# Designing a nanobody against a bacterial SRPBCC protein

The target, a bacterial SRPBCC family protein or one domain of it: MKPIEVGPVKVEIAAPPGLIFQMLAAIGQGSQKDDERVEVLEERDGEAICDFWTRVPLPAGQGRLVRTRERVRVSPPNRIDYEHLDGPVRGLRETISVGAGSADTSVVTYTGTYDPHGIVDQLRARLLARPLIRSVMRAHFADLRDRAEARAGRSRVFAVDETTN

The starting binder, a nanobody of 118 residues: QVQLQESGGGLVQAGGSLRLSCAASGTIDIFGLTGWYRQAPGKEREFVATIAYFGLTYYADSVKGRFTISRDNAKNTVYLQMNSLKPEDTAVYYCAVGPFWDPDTLYWGQGTQVTVSS

A model of the two together, with the target as the first chain:
């Protein structure tokens, strides 16, 4: 069975890559959307097991809150890996990386690989899970961009004030 | 509690057309993957066509160009339009739903007979 590539999904952010990576690596400090949350179950040495509660869009209503249990490995300065241990895409492996963008920007890239467990799972993954995951990642990256750019704006303002004195 | 009811089967001459319907009831939403499978006597059940809730479709090679799957969200119903029917299409046709949040589960209908005569 061929692996399914879920990514790439990218966002360009007007913020330093170190700031962005610090925000991504701060497990449990993510999105502030209604009732989305992260629960850290175990943590040591740059690795954590977490439950993520993510709102998945559905055609009727506000969508559904879906729990995934994931192993998270943080590799400074620029890489975080996720492995889904439980949930609707158990076995999905994902990477978020931060790199240089155009002048004064950074690019955050999501990639993911899923190994389906037969033809029905392959169809579900290609026709349903991949599009949903991509939609969720685009929304989360837009939120990350807004938060990171706001933080970077505050930092630049404070730095400029220091130099004028 | 997903309940699926197929209809629209019957007897048709080769080259003819039929439209199958799969109506869902209960608290089902069709936000998963809804599809059609078929089983001829003495053969294993085989995939025919599927549609995801946001419209992506996929067809078995044996039916491409002849069959079209579609959905009416207002009626919570999925259709299989079968054109240019061949005797080899003779089978019991089953509707199945696989929800996104449960990758290990398919819910099946009771089946509807399609018979294509020469």
């Amino acid at each position: 069975m061929k692996p399914i590539e879920v990514g790439p999904v990218k966002v360009e952010i007007a913020a330093p890559p170190g700031l962005i990576f610090q925000m991504l690596a701060a497990i449990g400090q993510g999105s502030q959307k209604d009732d989305e949350r992260v629960e850290v179950l175990e943590e040591r040495d740059g690795e954590a097991i977490c439950d993520f509660w993510t709102r998945v869009p559905l055609p009727a209503g506000q969508g559904r809150l879906v729990r995934t249990r994931e192993r998270v490995r943080v590799s400074p300065p620029n890489r975080i890996d996720y492995e889904h241990l439980d949930g609707p895409v158990r076995g999905l492996r994902e990477t978020i990386s931060v790199g240089a963008g155009s002048a004064d920007t950074s690019v955050v890239t999501y990639t993911g690989t899923y190994d389906p467990h037969g033809i029905v799972d392959q169809l579900r993954a290609r026709l349903l899970a991949r599009p949903l995951i991509r939609s969720v990642m685009r929304a989360h990256f837009a939120d990350l961009r807004d938060r990171a750019e706001a933080r970077a704006g505050r930092s630049r303002v404070f730095a400029v004030d220091e130099t004028t004195n | 509690q997903v309940q699926l009811q197929e209809s629209g089967g019957g007897l048709v001459q080769a080259g003819g057309s039929l439209r199958l319907s799969c109506a869902a009831s209960g608290t089902i939403d069709i936000f998963g993957l809804t599809g059609w499978y078929r089983q001829a006597p003495g053969k294993e059940r085989e995939f025919v066509a599927t549609i995801a809730y946001f419209g992506l479709t996929y067809y078995a090679d044996s039916v491409k160009g002849r069959f079209t799957i579609s959905r009416d969200n207002a009626k919570n119903t999925v259709y299989l339009q079968m054109n240019s029917l061949k005797p080899e299409d003779t089978a019991v046709y089953y509707c199945a739903v696989g929800p996104f949040w449960d990758p290990d589960t398919l819910y099946w209908g009771q089946g509807t007979q399609v018979t294509v005569s020469s």

The site centres on the target's helical stretch from Val120 to Leu132, where hydrophobic side chains mix with Asp121, Arg124 and Arg126. Nearby are strand residues Val56, Leu58, Arg64 and Val66, and loop residues Pro59, Pro88 and His117. The nanobody approaches mainly through its three variable loops, CDR1, CDR2 and CDR3. Numbering runs sequentially along each chain and follows no antibody scheme.

All structures and binding effects described here come from computational prediction, not from laboratory measurement.

## CDR1 beside the target's Pro59

Round 1 changes CDR1 glycine 32 to threonine, and the variant ties with the starting design in silico. The glycine only grazes the target's Leu128, whereas threonine rests against both Leu128 and Pro59. A small side chain evidently fits, but the added contact brings no predicted benefit, so the starting design stays.

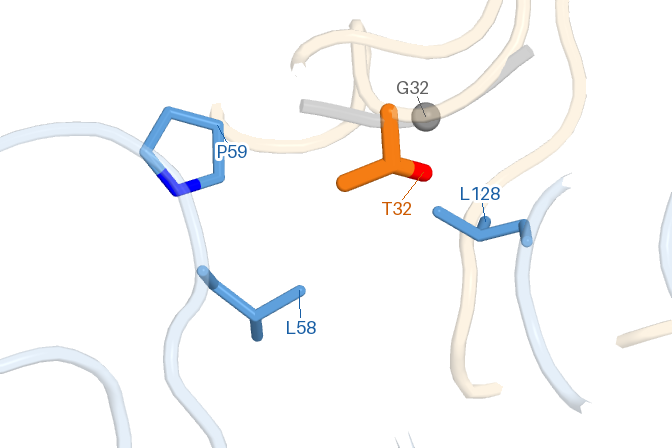
Glycine 32 to threonine, with the old residue in gray, the new one in orange, and the target's Leu58, Pro59 and Leu128 in blue. The close-ups each come from a single predicted structure, whose polar contacts are dashed; the text goes by what most predictions agree on, which may be fewer bonds.

Round 2 takes the neighbouring phenylalanine 31 to leucine. This underperforms in silico and is dropped. The binder's Phe31 lies against the target's Pro59, and with leucine the model cannot place the nanobody reliably. Aromatic rings stack well on proline, and a smaller, branched side chain may be a poor replacement for that flat face.

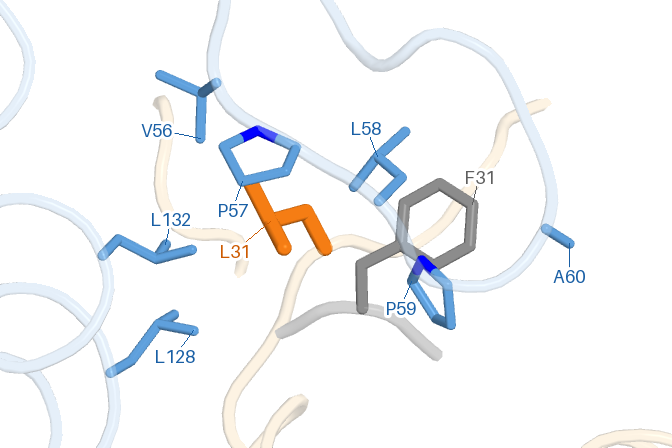
Phenylalanine 31 to leucine, near the target's Val56, Leu58, Pro59 and Leu132.

## CDR3 and the neighbouring loops

Round 3 combines glycine 32 to threonine with two CDR3 substitutions, proline 99 to tyrosine and tryptophan 101 to aspartate. Together they outperform the starting design in silico, and the variant becomes the best design so far.

The binder's Trp101 lies against the target's Leu58 and Arg64; Asp101 instead forms a salt bridge with Arg64. Binder positions 32 and 99 touch the target only lightly, before and after. Elsewhere, the binder's Ile30 gains contact with the target's Leu58 and Leu132, and Phe31 with the target's Val56, while binder residues Leu33, Phe54 and Leu56 lose some packing. The charge pair is a plausible source of the gain, but it is not tested alone.

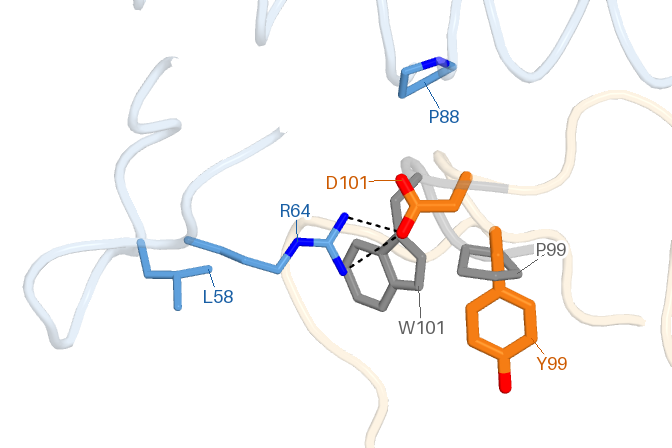
Tryptophan 101 to aspartate and proline 99 to tyrosine, with the target's Leu58, Arg64 and Pro88.

In round 4, CDR3 phenylalanine 100 to tyrosine underperforms the best design so far in silico and is not kept. The binder's Phe100 nestles among the target's Val66, Pro88, Leu128, Ala129 and Leu132, and makes a backbone hydrogen bond to Arg124. Tyrosine keeps the bond but loses Val66 and Leu128. The added hydroxyl probably sits poorly in this nonpolar pocket.

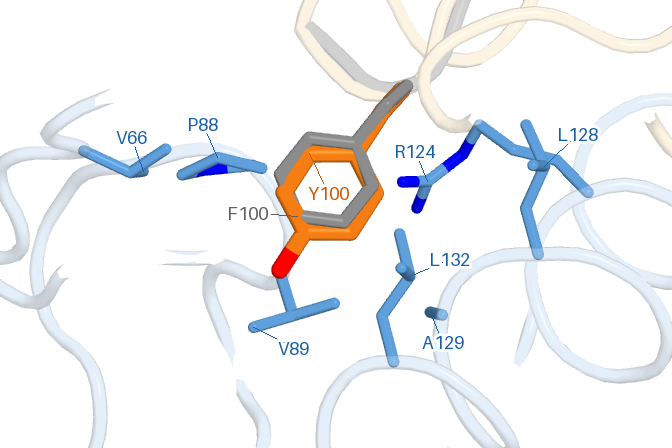
Phenylalanine 100 to tyrosine, among the target's Val66, Pro88, Arg124, Leu128, Ala129 and Leu132.

Round 5 changes CDR2 alanine 52 to phenylalanine, which underperforms by a wide margin in silico and is discarded. The alanine just brushes the target's Leu127, and the variant has no dependable predicted placement. There may be too little room for a ring here: a light contact need not mean a large empty space.

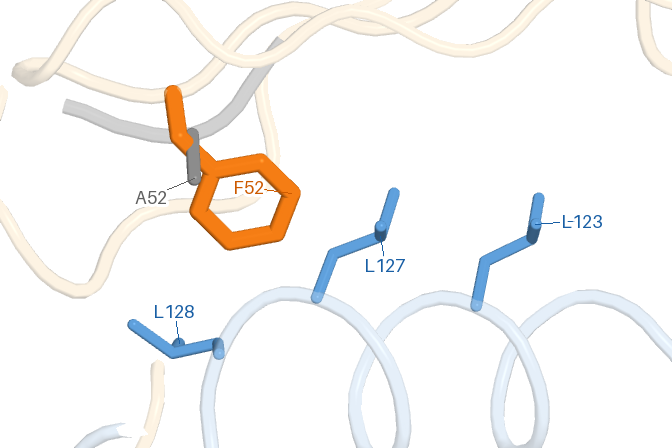
Alanine 52 to phenylalanine, beside the target's Leu123, Leu127 and Leu128.

Round 6 tries tyrosine 99 to leucine in CDR3. The variant underperforms in silico, so tyrosine stays. Both side chains only skim the target's Arg124 and Leu128, and the binder's Leu33 even gains packing against Arg124. The contacts do not explain the decline.

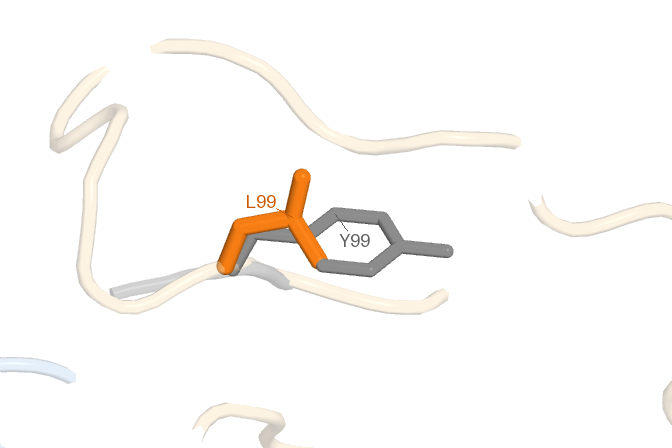
Tyrosine 99 to leucine, with no target residue close enough to be drawn.

With tyrosine 99 to asparagine, round 7 comes out about level with the best design so far in silico and is not adopted. The same faint contacts persist, while the binder's Pro103 gains packing on the target's Asp121 and its Asp104 hydrogen-bonds to the target's His117. Position 99 apparently does not require an aromatic ring.

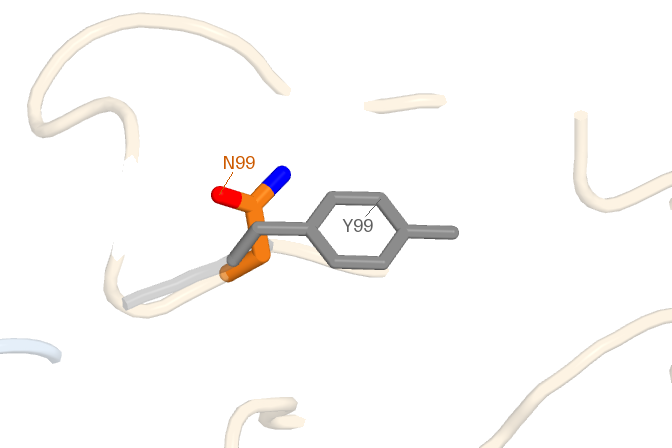
Tyrosine 99 to asparagine, with no target residue near enough to appear.

Round 8 changes CDR3 proline 103 to tryptophan; it underperforms in silico and is set aside. The proline sits against the target's Arg124, but the model is unsure where the tryptophan variant belongs. The substitution adds bulk and removes proline's restraint on the backbone, and either could unsettle the loop.

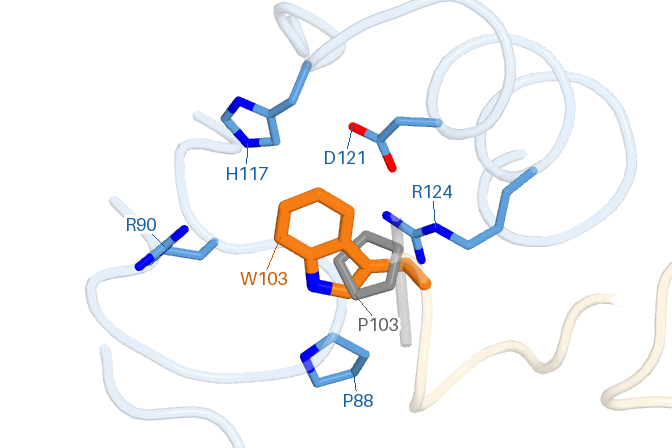
Proline 103 to tryptophan, near the target's Pro88, Arg90, His117, Asp121 and Arg124.

Round 9 makes three CDR3 substitutions: phenylalanine 100 to proline, aspartate 104 to asparagine and leucine 106 to lysine. The combination heavily underperforms in silico and is rejected. No reliable complex emerges. Asparagine should ease the repulsion between the binder's Asp104 and the target's Asp121, but proline removes the pocket-filling ring, and lysine puts a charge where leucine meets the target's Val120. Their separate effects cannot be told apart.

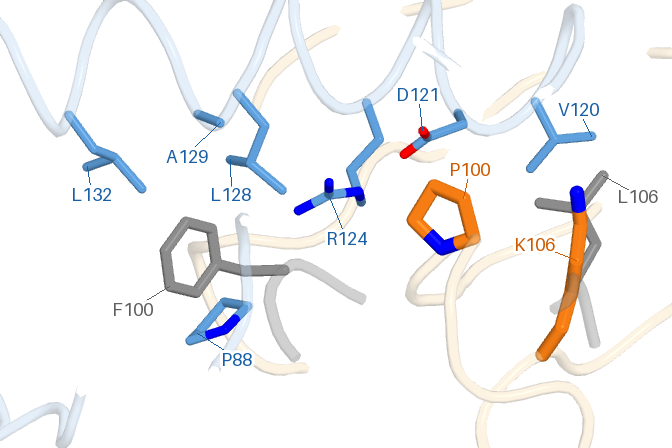
Phenylalanine 100 to proline and leucine 106 to lysine, laid onto the earlier design's pose, with the target's Pro88, Val120, Arg124, Leu128 and Leu132.

## Along the target's helical stretch

In round 10, CDR2 leucine 56 to tryptophan underperforms in silico, and leucine is retained. The binder's Leu56 makes glancing contact with the target's Leu127 and Pro131. A larger ring could in principle cover more of them, but the variant's placement is uncertain, perhaps because the bulk is hard to accommodate.

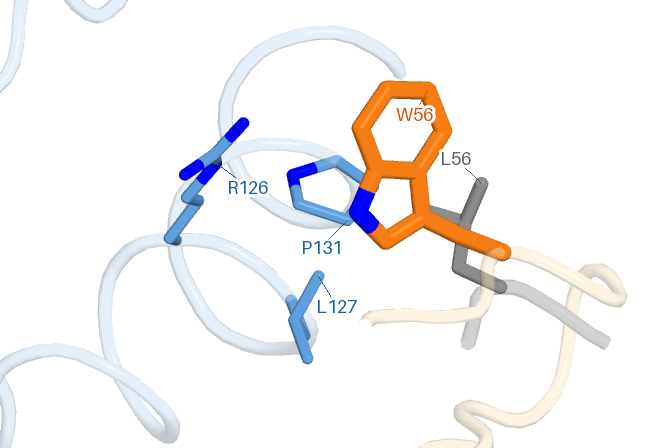
Leucine 56 to tryptophan, beside the target's Arg126, Leu127 and Pro131.

Round 11 changes CDR3 leucine 106 to isoleucine. It underperforms sharply in silico and is left behind. The leucine leans on the target's Val120, while the isoleucine variant yields no trustworthy arrangement. These residues are isomers, so shape probably matters: isoleucine branches closer to the backbone, which may disturb the contact or the loop.

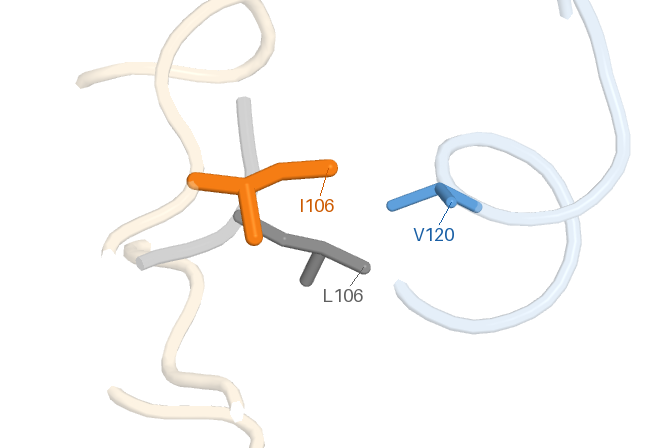
Leucine 106 to isoleucine, next to the target's Val120.

Round 12 changes CDR2 alanine 52 to asparagine, which strongly outperforms the best design so far in silico and replaces it. Where alanine hardly reaches the target's Leu127, asparagine hydrogen-bonds to that residue's backbone. The binder's Leu56 also settles against Leu127. Taken with round 5, this suggests that the position suits a compact polar group better than a large ring. Even a hydrophobic target residue can offer a polar backbone partner.

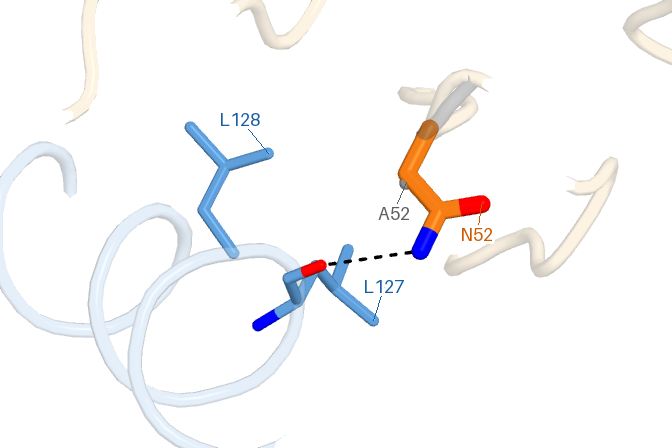
Alanine 52 to asparagine, with the target's Leu127 and Leu128.

In round 13, CDR1 leucine 33 to glutamine outperforms the Asn52 design in silico and is carried forward. Glutamine preserves leucine's packing on the target's Leu123, Leu127 and Leu128 and adds a hydrogen bond to the backbone of Leu123. Its methylene groups can plausibly maintain the nonpolar contact while its amide makes the bond.

Elsewhere, the binder's Tyr58 meets the target's Arg126. The binder's Pro103 forms a backbone-to-backbone hydrogen bond with the target's Asp121, whose charge is no longer close to the binder's Asp104.

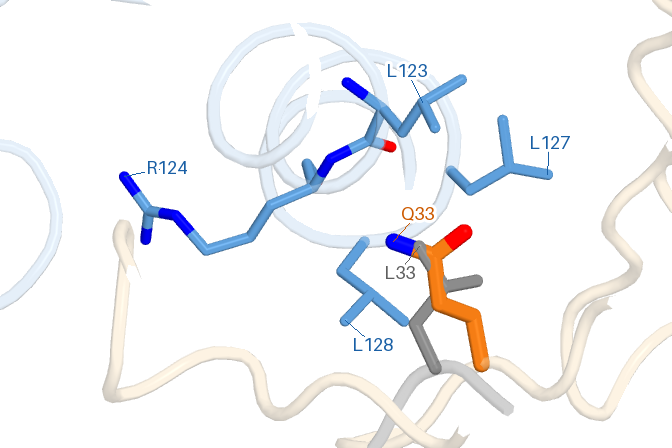
Leucine 33 to glutamine, against the target's Leu123, Arg124, Leu127 and Leu128.

## The flanks of CDR1 and CDR3

Round 14 shortens CDR1 isoleucine 30 to valine and roughly matches the best design so far in silico, so isoleucine remains. Both residues contact the target's Leu58, Pro59 and Leu132. Isoleucine's extra carbon seems dispensable on this hydrophobic patch.

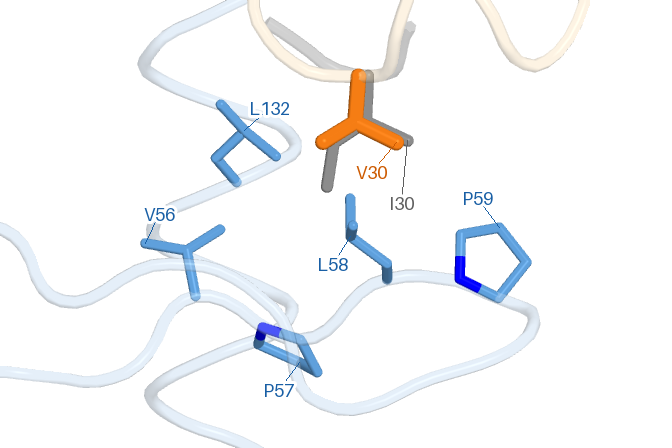
Isoleucine 30 to valine, near the target's Leu58, Pro59 and Leu132.

Round 15, CDR1 threonine 32 to asparagine, underperforms severely in silico and is not retained. Threonine has only marginal contact with the target's Leu128, yet the variant cannot be positioned with confidence. Since glycine and threonine are both tolerated, asparagine's longer reach or polar amide may be the difficulty.

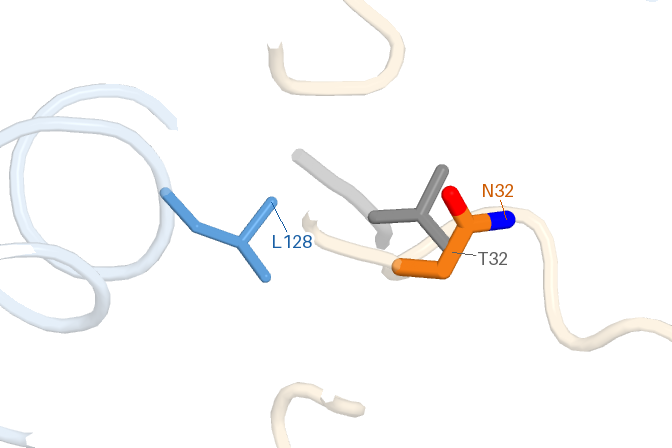
Threonine 32 to asparagine, beside the target's Leu128.

Round 16 brings together phenylalanine 100 to tyrosine, threonine 105 to methionine and leucine 106 to phenylalanine, all in CDR3. The set greatly underperforms in silico and is abandoned. The model finds no convincing complex. Tyrosine is already unfavourable alone in round 4, and the other substitutions enlarge residues near the target's Val120. Crowding is possible, but no single cause is established.

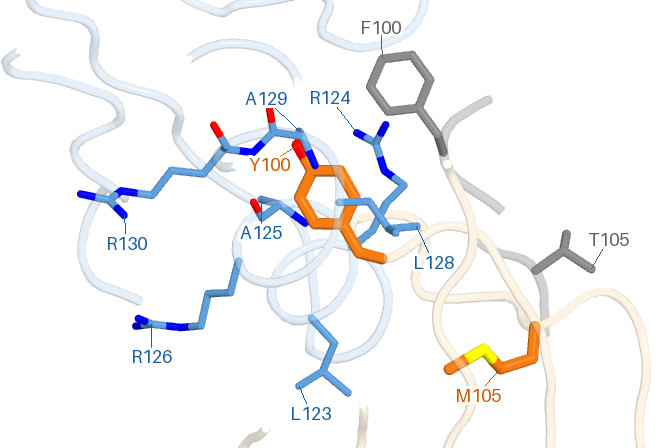
Phenylalanine 100 to tyrosine and threonine 105 to methionine, laid onto the earlier design's pose, with the target's Leu123, Arg124, Leu128 and Ala129.

In round 17, CDR3 threonine 105 to alanine underperforms drastically in silico, so threonine is kept. The threonine is just within reach of the target's Val120; alanine has no consistent target contact, and the nanobody docks differently. So faint a contact hardly explains the loss, and threonine may instead help shape the loop.

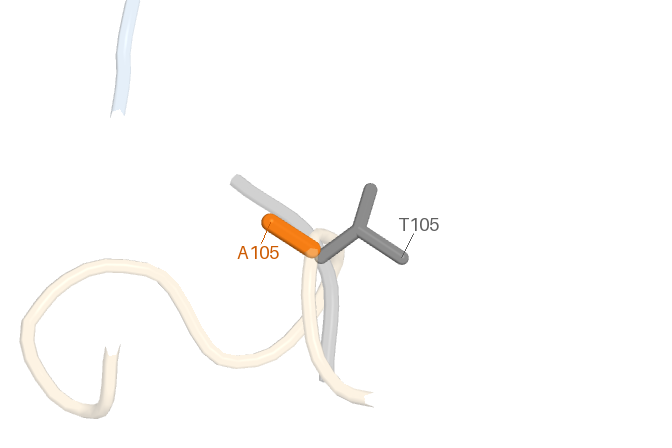
Threonine 105 to alanine, with the old binder laid onto the new pose and no target residue close enough to be drawn.

Round 18 changes CDR1 phenylalanine 31 to glycine. The variant underperforms by a large margin in silico and is discarded. By this stage the binder's Phe31 spans the target's Val56, Leu58, Arg64 and Leu132, and without it the predicted placement becomes unreliable. Together with round 2, this points to a need for a broad hydrophobic side chain, though glycine may also loosen the loop.

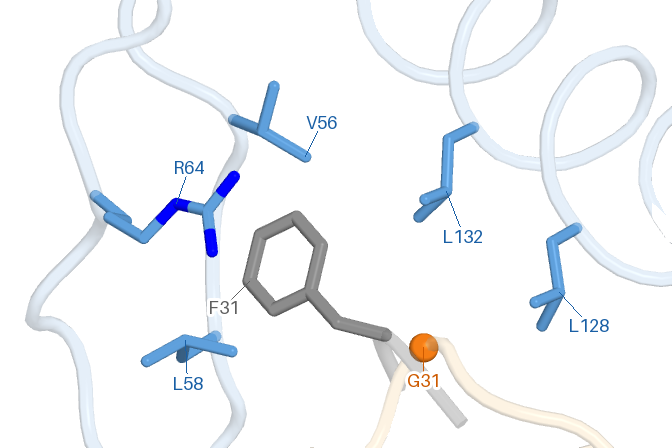
Phenylalanine 31 to glycine, laid onto the earlier design's pose, with the target's Val56, Leu58, Arg64 and Leu132.

## The whole interface

The best design overall comes from round 13: QVQLQESGGGLVQAGGSLRLSCAASGTIDIFTQTGWYRQAPGKEREFVATINYFGLTYYADSVKGRFTISRDNAKNTVYLQMNSLKPEDTAVYYCAVGYFDDPDTLYWGQGTQVTVSS

It carries Thr32, Gln33, Asn52, Tyr99 and Asp101, far outperforms the starting nanobody in silico, and has a confidently predicted interface.

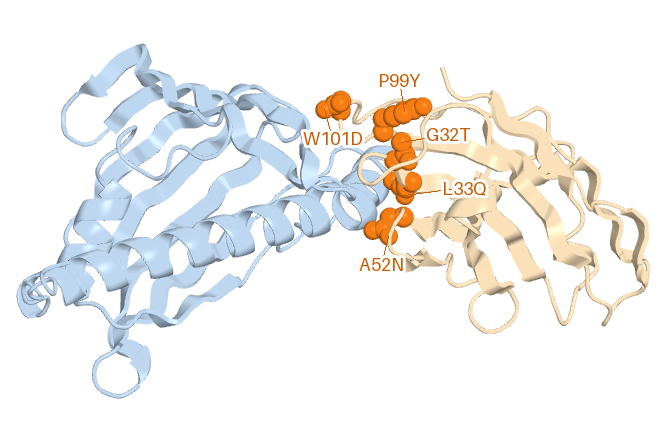
The final complex, with the target in pale blue, the binder in pale orange and the side chains that differ from the start as orange spheres.

Against this target, the predictions favor hydrophobic anchors combined with well-placed polar groups. The binder's Phe100 fills the pocket around the target's Val66, Pro88 and Leu128. Phe31 and a branched hydrophobic residue at binder position 30 cover the target's Leu58 and Leu132, and the binder's Leu106 meets the target's Val120. Amides at binder positions 52 and 33 hydrogen-bond to the backbone of the target's Leu127 and Leu123, respectively, and each helps as a single substitution. The binder's Asp101 pairs with the target's Arg64, although its own contribution is not isolated.

The predictions disfavor large rings at binder positions 52, 56 and 103, a hydroxyl on the ring at 100, smaller residues at 31, and isoleucine at 106. They also favor keeping threonine at 105 and avoiding asparagine at 32 and leucine at 99, even though these positions make little contact with the target.